Mutating a minibinder against a DUF4440 domain-containing protein

The target is a DUF4440 domain-containing protein from Bacteroidota.

Target sequence: MKQFLIVLTMLACGISSKAQTAEDSVKAVINKMFLAMKEGNGDNLKSTFSDSLVFQAISKNKDGRDVVKNVDPVGFINFISKEAPGNADERIVFDVVKVDGALAIAWTPYNFYYKGAFSHCGVNSFQLIRLNGEWKIQYLIDTRRKQGCVVQQ

Starting binder: QKFNPPNYDYYGILSVAKDAIAEARKQGNEEKAQQLEALMLQLMDNFDDEDKQEELMEQIAAVLEEVAQ

Predicted starting complex, target first:
């Protein structure tokens, strides 16, 4: 009886430790990013980024045409680090997550709330890389709009 | 647009504005702190209006200079 219970416990623990997927690890890094934003924790936010992160946004120029702009990750981290907890609240869903070895992508529709008020919505397109056994965000580009949100407000 | 897109700099300005709000409140200047907060919210709300963003960044810069005195 006791030896049988010990064997079942060890099998369950072994199965649990083998069952963690690369997809779960990728989602965890992205969730850590948005939790760090919500907490105003610049150090935890920075820890989700690779040192070579490219961060971009799609916006409108003066002619109303879509253009790509670079977002300085240092400026973004510094802004978040000065926010009170709860101020920068981005709520996502994972629509697509794909992993191929050390490469991953994620498509995350989002709504962004600032100081409790709806600010904007869009989609994040993530690229992640596994460096030294750790997943890091390597590329992020987003869209922004006030209407036609993918995720209901 | 070329292979080197322009910077989207408003997080940098917002970060500096957060410091100036804290400094204005330390000085007891709640009027300037509230003015900066309102401008920051307007800048964030106008993320897709380049002309309005330029206007708001200039207004923020002007208030930042006043707080620095």
């Amino acid at each position: 009886m006791k030896q049988f219970l010990i064997v079942l416990t060890m099998l369950a623990c072994g199965i649990s430790s083998k069952a963690q997927t690369a997809e779960d690890s990728v989602k965890a890094v992205i969730n850590k990013m948005f939790l760090a934003m919500k907490e105003g924790n610049g150090d935890n936010l920075k820890s989700t980024f690779s040192d070579s992160l490219v961060f971009q946004a799609i916006s409108k120029n003066k002619d109303g045409r879509d253009v790509v702009k670079n977002v300085d990750p240092v400026g973004f981290i510094n802004f978040i680090s000065k926010e009170a907890p709860g101020n920068a609240d981005e709520r996502i869903v994972f629509d697509v997550v794909k992993v191929d070895g050390a490469l991953a992508i994620a498509w995350t529709p989002y709504n962004f709330y600032y100081k409790g008020a709806f600010s904007h919505c869009g989609v994040n397109s993530f690229q992640l890389i596994r460096l030294n056994g750790e997943w890091k965000i390597q590329y992020l580009i987003d869209t922004r709009r006030k209407q036609g949100c993918v995720v209901q407000q | 647009q070329k292979f080197n897109p322009p910077n989207y700099d408003y997080y940098g300005i917002l970060s500096v504005a957060k410091d100036a709000i804290a400094e204005a409140r330390k000085q007891g200047n709640e009027e300037k702190a509230q003015q900066l907060e309102a401008l920051m919210l307007q800048l964030m709300d106008n993320f897709d209006d380049e002309d309005k963003q330029e206007e708001l960044m200039e207004q923020i810069a002007a208030v930042l200079e006043e707080v620095a005195q």

All structures and binding effects here are computed, not measured.

1. The P5Y/E65Q form of the binder is predicted to grip the target about as tightly as the starting design, which remains the baseline. Neither loop position 5 nor position 65 in helix 3 makes steady contact with the target before or after, which probably explains the indifference.

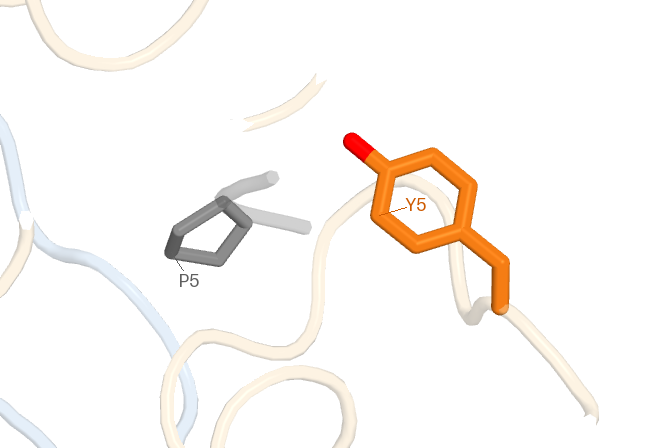
P5Y, with the old binder overlaid on the new pose, the old side chain gray, the new one orange, and no target residue (blue in other close-ups) near enough to draw. Only one of the repeated predictions is pictured each time, with dashes for its possible hydrogen bonds; the text follows the consensus of the predictions, so the two can differ.

2. When L14F and F47L are modeled, the complex is essentially unaffected, and neither is kept. In helix 1, Phe14 rests against target Phe79 as leucine did. In the loop, Phe47 touched target His120, Arg144, Lys146 and Arg145, while Leu47 retains only His120. The pose shifts, and new contacts from binder Met44 to target Phe112 and Ser119 may compensate.

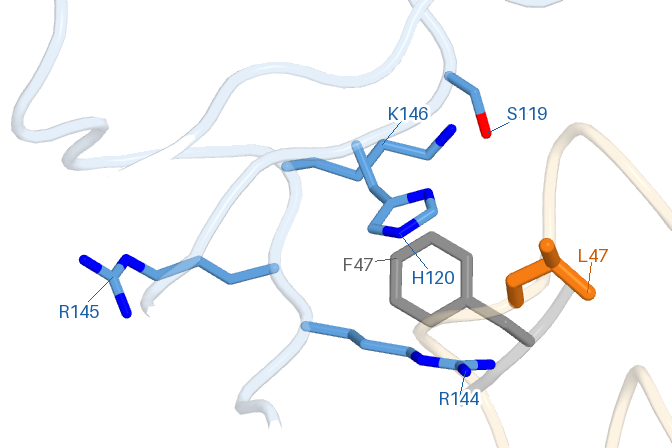
F47L beside target His120, Arg144, Arg145 and Lys146.

3. The L14Y/E54K variant should bind less tightly than the baseline. Tyr14 still meets target Phe79, but binder Ser15, Lys18 and Met44 lose touch with that ring. In helix 3, reversing Glu54's charge removes its salt bridge to target Lys62. Either mutation could be responsible.

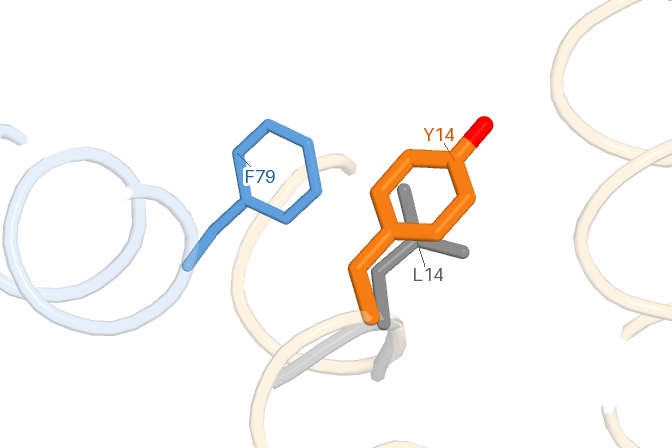
L14Y next to target Phe79.

4. After K18R and D45E, the predicted interface is plausibly as stable as before, so the baseline stands. Arg18 keeps the salt bridge to target Glu83 and trades contact with Phe79 for a hydrogen bond to Tyr114. Glu45, in helix 2, keeps a backbone hydrogen bond to target Lys146 but loses the salt bridge, suggesting that this charge pair is dispensable.

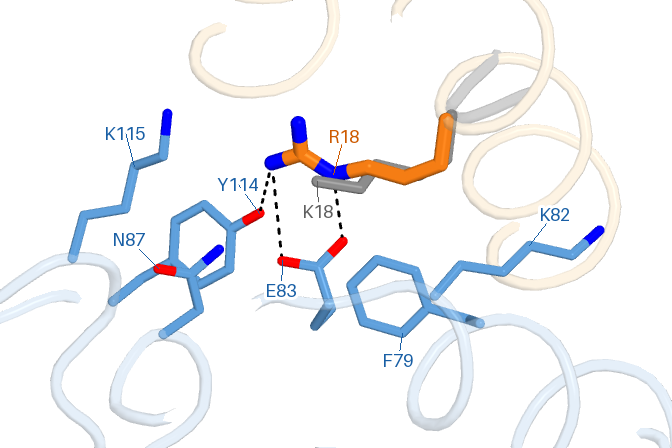
K18R among target Phe79, Lys82, Glu83, Tyr114 and Lys115.

5. The G12A/E50R form is predicted to grip less tightly. Glu50, in helix 3, paired with target Lys69 and hydrogen-bonded to the Lys62 backbone. Arg50 loses both interactions and puts a positive charge near Lys69, a likely penalty. Gly12 only grazed target Gly75 and Ala12 makes no steady contact, though its share of the loss is unknown.

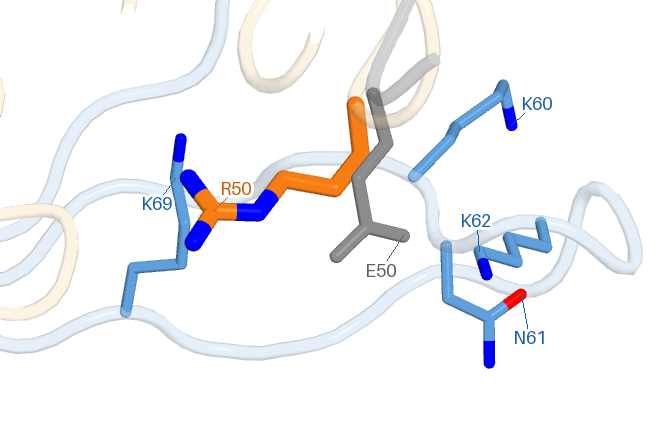
E50R near target Lys60, Asn61, Lys62 and Lys69.

6. Modeling D45M with E50Y stabilizes the complex, and this becomes the baseline. Met45 gives up the salt bridge to target Lys146, keeps the backbone hydrogen bond, and settles against Ala117 and Ser119. Tyr50 exchanges its salt bridge for contact with target Asn61, Val67 and Lys69, plus a backbone-to-backbone hydrogen bond with Lys60.

The pose also shifts: binder Met44 reaches target Phe112 and Ser119, while binder Tyr11 loses its hydrogen bond to Arg144. Covering surface with large neutral side chains may be worth more than exposed charge pairs here, but the two mutations cannot be credited separately.

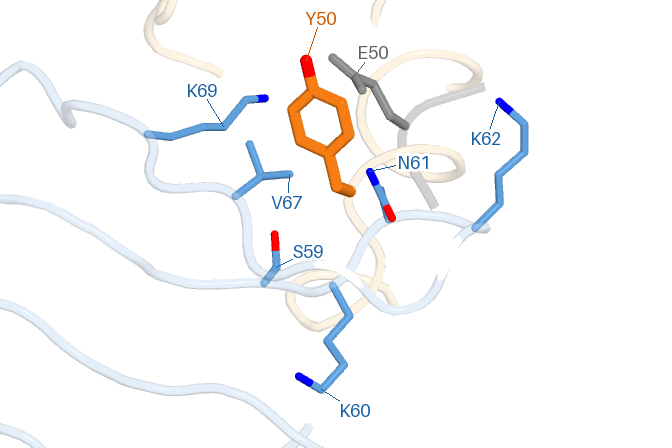
E50Y with target Lys60, Asn61, Val67 and Lys69.

7. The S15A/Q53E variant should bind about as well as the baseline and is not adopted. In helix 1, Ala15 loses serine's hydrogen bonds to target Lys82 but still fits against Asn78, Phe79 and Lys82. In helix 3, Glu53 swaps a hydrogen bond to target Ser59 for a salt bridge to Lys69. Binder residues 47 and 48 lose backbone hydrogen bonds, so gains and losses may cancel.

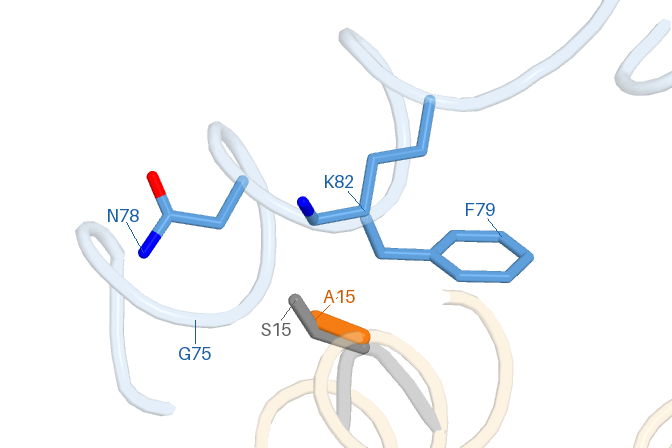
S15A facing target Asn78, Phe79 and Lys82.

8. With S15W and D49S, the modeled interface is plausibly less stable. Trp15 touches target Asn78, Phe79 and Lys82 without serine's hydrogen bonds. Alanine lacked those too, so bulk is a likelier problem. Loop position 49 only brushes target Ser59 and Lys60 either way, but nearby binder Tyr50 and Asp51 change contacts, so D49S may also matter.

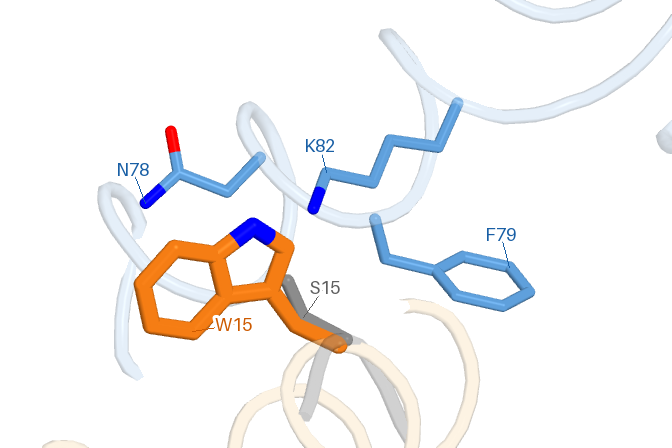
S15W alongside target Asn78, Phe79 and Lys82.

9. The D19E/Q53W form is predicted to grip far less tightly. Asp19, in helix 1, formed a salt bridge with target Lys82, and Gln53 hydrogen-bonded to target Ser59. The variant cannot be placed reliably, so no new contacts explain the result. Tryptophan is the more drastic substitution, but blaming it is a guess.

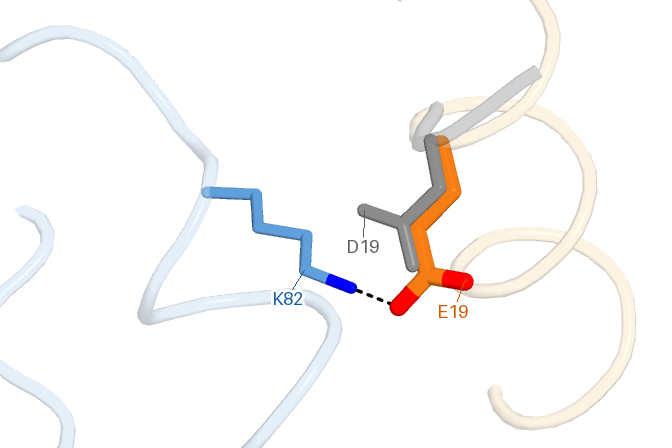
D19E and target Lys82.

10. When D51Q and Q53E are modeled, the complex is destabilized. In helix 3, Asp51 touched target Asn61 and Lys62 and hydrogen-bonded to the latter's backbone, whereas Gln51 merely touches Lys62. Glu53 pairs with target Lys69 and Arg144, while binder Glu54 loses Lys69. Since Q53E was tolerated in variant 7, suspicion leans toward losing Asp51.

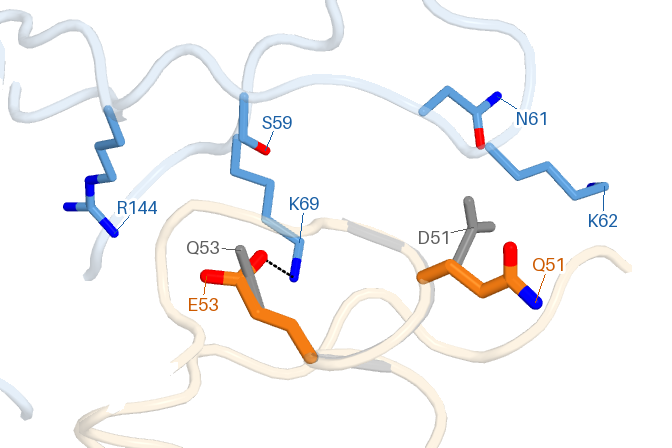
D51Q and Q53E near target Ser59, Asn61, Lys62, Lys69 and Arg144.

11. The Y11F/F47L variant should bind more tightly, and it becomes the baseline. In helix 1, Phe11 keeps tyrosine's contacts with target Val71, Phe76 and Phe79, dropping Gly75. The hydroxyl had already lost its bond to Arg144, so a plain ring may suit this nonpolar patch better. Leu47 preserves phenylalanine's contacts with target His120 and Arg144, including the backbone hydrogen bond. The contacts change too little to establish which mutation helps.

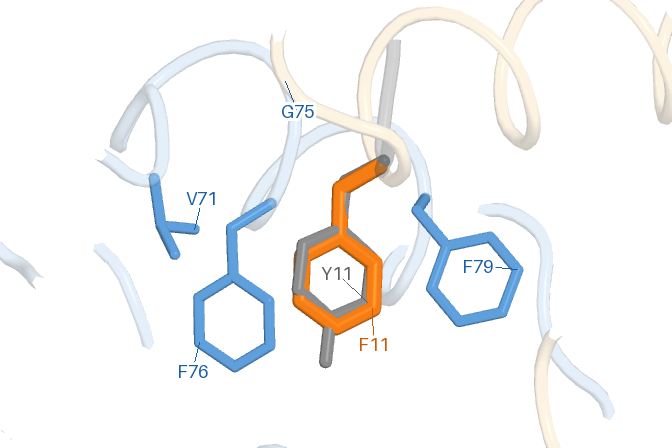
Y11F against target Val71, Gly75, Phe76 and Phe79.

12. After M44Q and D48P, the predicted interface is plausibly much less stable. Met44, in helix 2, lay against target Phe79, Phe112 and Tyr114, and polar Gln44 retains only Tyr114 among these rings. Pro48 loses aspartate's salt bridge to target Lys146 and may distort the loop, as neighboring Leu47 loses its backbone hydrogen bond to Arg144. Both could be costly.

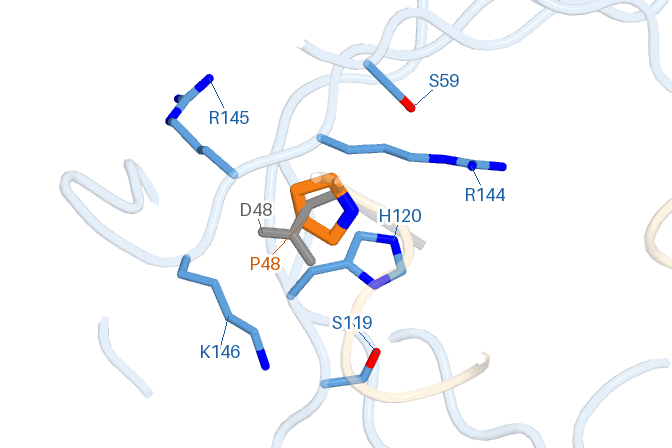
D48P beside target His120, Arg144, Arg145 and Lys146.

13. The K18E/Y50R form is predicted to grip far less tightly. Glu18 turns the salt bridge with target Glu83 into a like-charge encounter and loses contact with Phe79. Arg50 gives up tyrosine's contacts with target Asn61 and Val67 and, as in variant 5, sits near positive Lys69. Repulsion at both sites is a reasonable explanation.

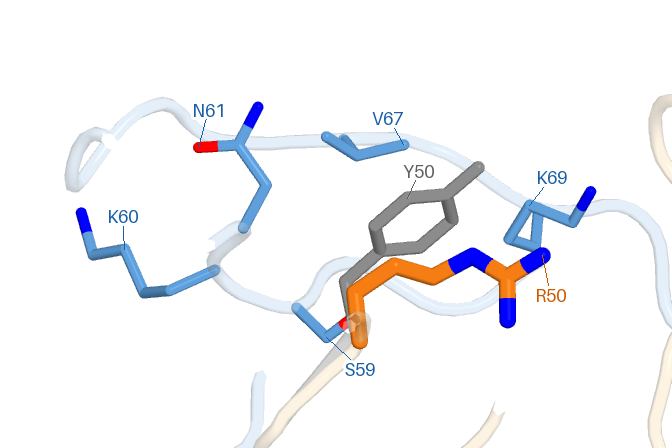
Y50R near target Lys60, Asn61, Val67 and Lys69.

14. Modeling M40S with L41Q leaves the complex about as stable, and the baseline stays. In helix 2, Met40 only skimmed target Phe79, and Ser40 makes no steady contact. Gln41 leans on target Tyr114 as leucine did, so neither position appears to require a hydrophobic side chain.

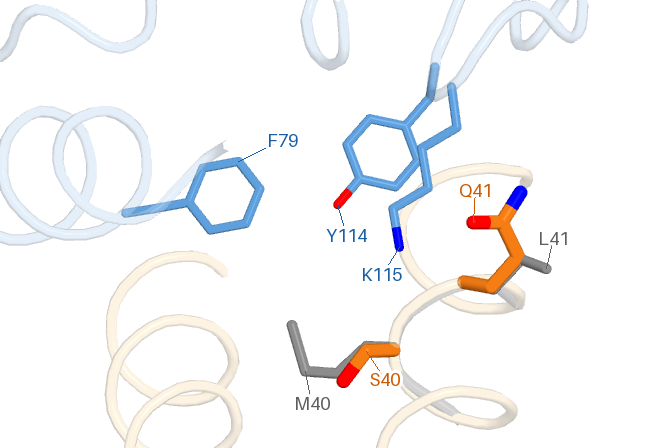
L41Q and M40S with target Phe79, Tyr114 and Lys115.

15. The D9R/L41Y variant should bind about as well as the baseline and is not carried forward. Loop residue Asp9 touched target Val71 and hydrogen-bonded to the Asp72 backbone, while Arg9 holds no steady contact. Tyr41 keeps target Tyr114 and adds Lys115. Either these contacts matter little or the changes offset each other.

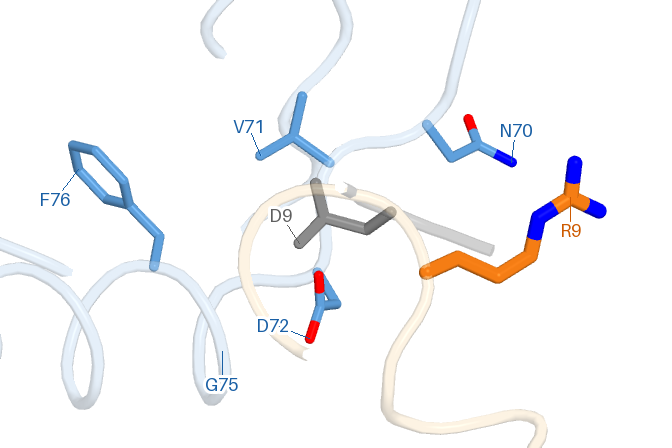
D9R near target Val71 and Asp72.

16. With G12H and L14Y, the modeled interface is plausibly much less stable. Tyr14 keeps target Phe79 and adds hydrogen bonds to Glu83 and Tyr114, while His12 finds no steady partner where glycine grazed Gly75. Binder Asp9, Tyr10 and Lys18 lose contacts, hinting that helix 1 seats less well. Both variants with Tyr14 are predicted to be weaker, as are both that replace Gly12, but neither change is tested alone.

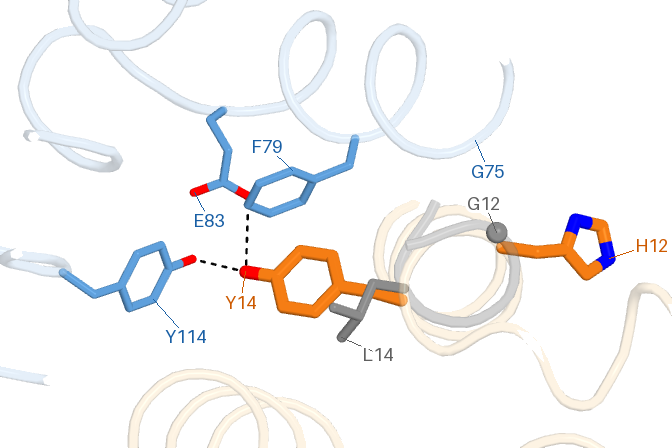
L14Y and G12H among target Gly75, Phe79, Glu83 and Tyr114.

The best design overall is variant 11, which carries Y11F, D45M, F47L and E50Y. It has a confidently modeled interface and is predicted to bind far better than the start.

Final binder: QKFNPPNYDYFGILSVAKDAIAEARKQGNEEKAQQLEALMLQLMMNLDDYDKQEELMEQIAAVLEEVAQ

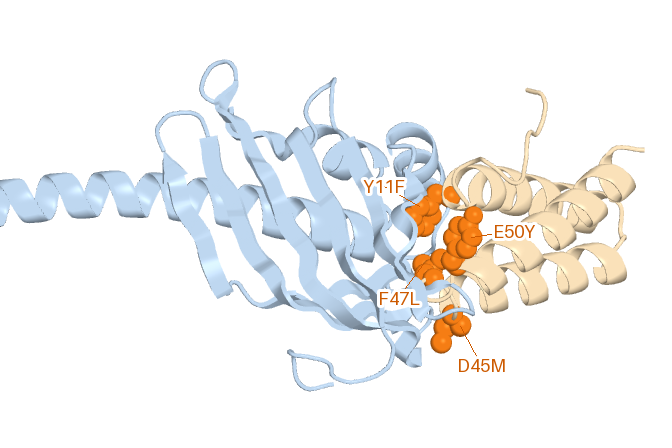
The final complex, with the target pale blue, the binder pale orange, and side chains that differ from the start as orange spheres.

The predictions favor nonpolar side chains around target Phe79: binder Phe11 reaching Val71 and Phe76, leucine or phenylalanine at 14, and Met44 reaching Phe112 and Tyr114. They also favor Met45 over target Ala117 and Ser119, Leu47 against His120 and Arg144, and Tyr50 along Asn61, Val67 and Lys69.

Around these, the modeled target seems to prefer a positive residue at binder position 18 for Glu83, a small one at 15, and retention of Gly12, Asp48 and Asp51. Positions 5, 9, 40, 41 and 65 look permissive.

The predictions argue against arginine at 50, an acid at 18, tyrosine at 14, tryptophan at 15 or 53, glutamine at 44, proline at 48 and lysine at 54. Every mutation came with a partner, so these single-position preferences remain inferences.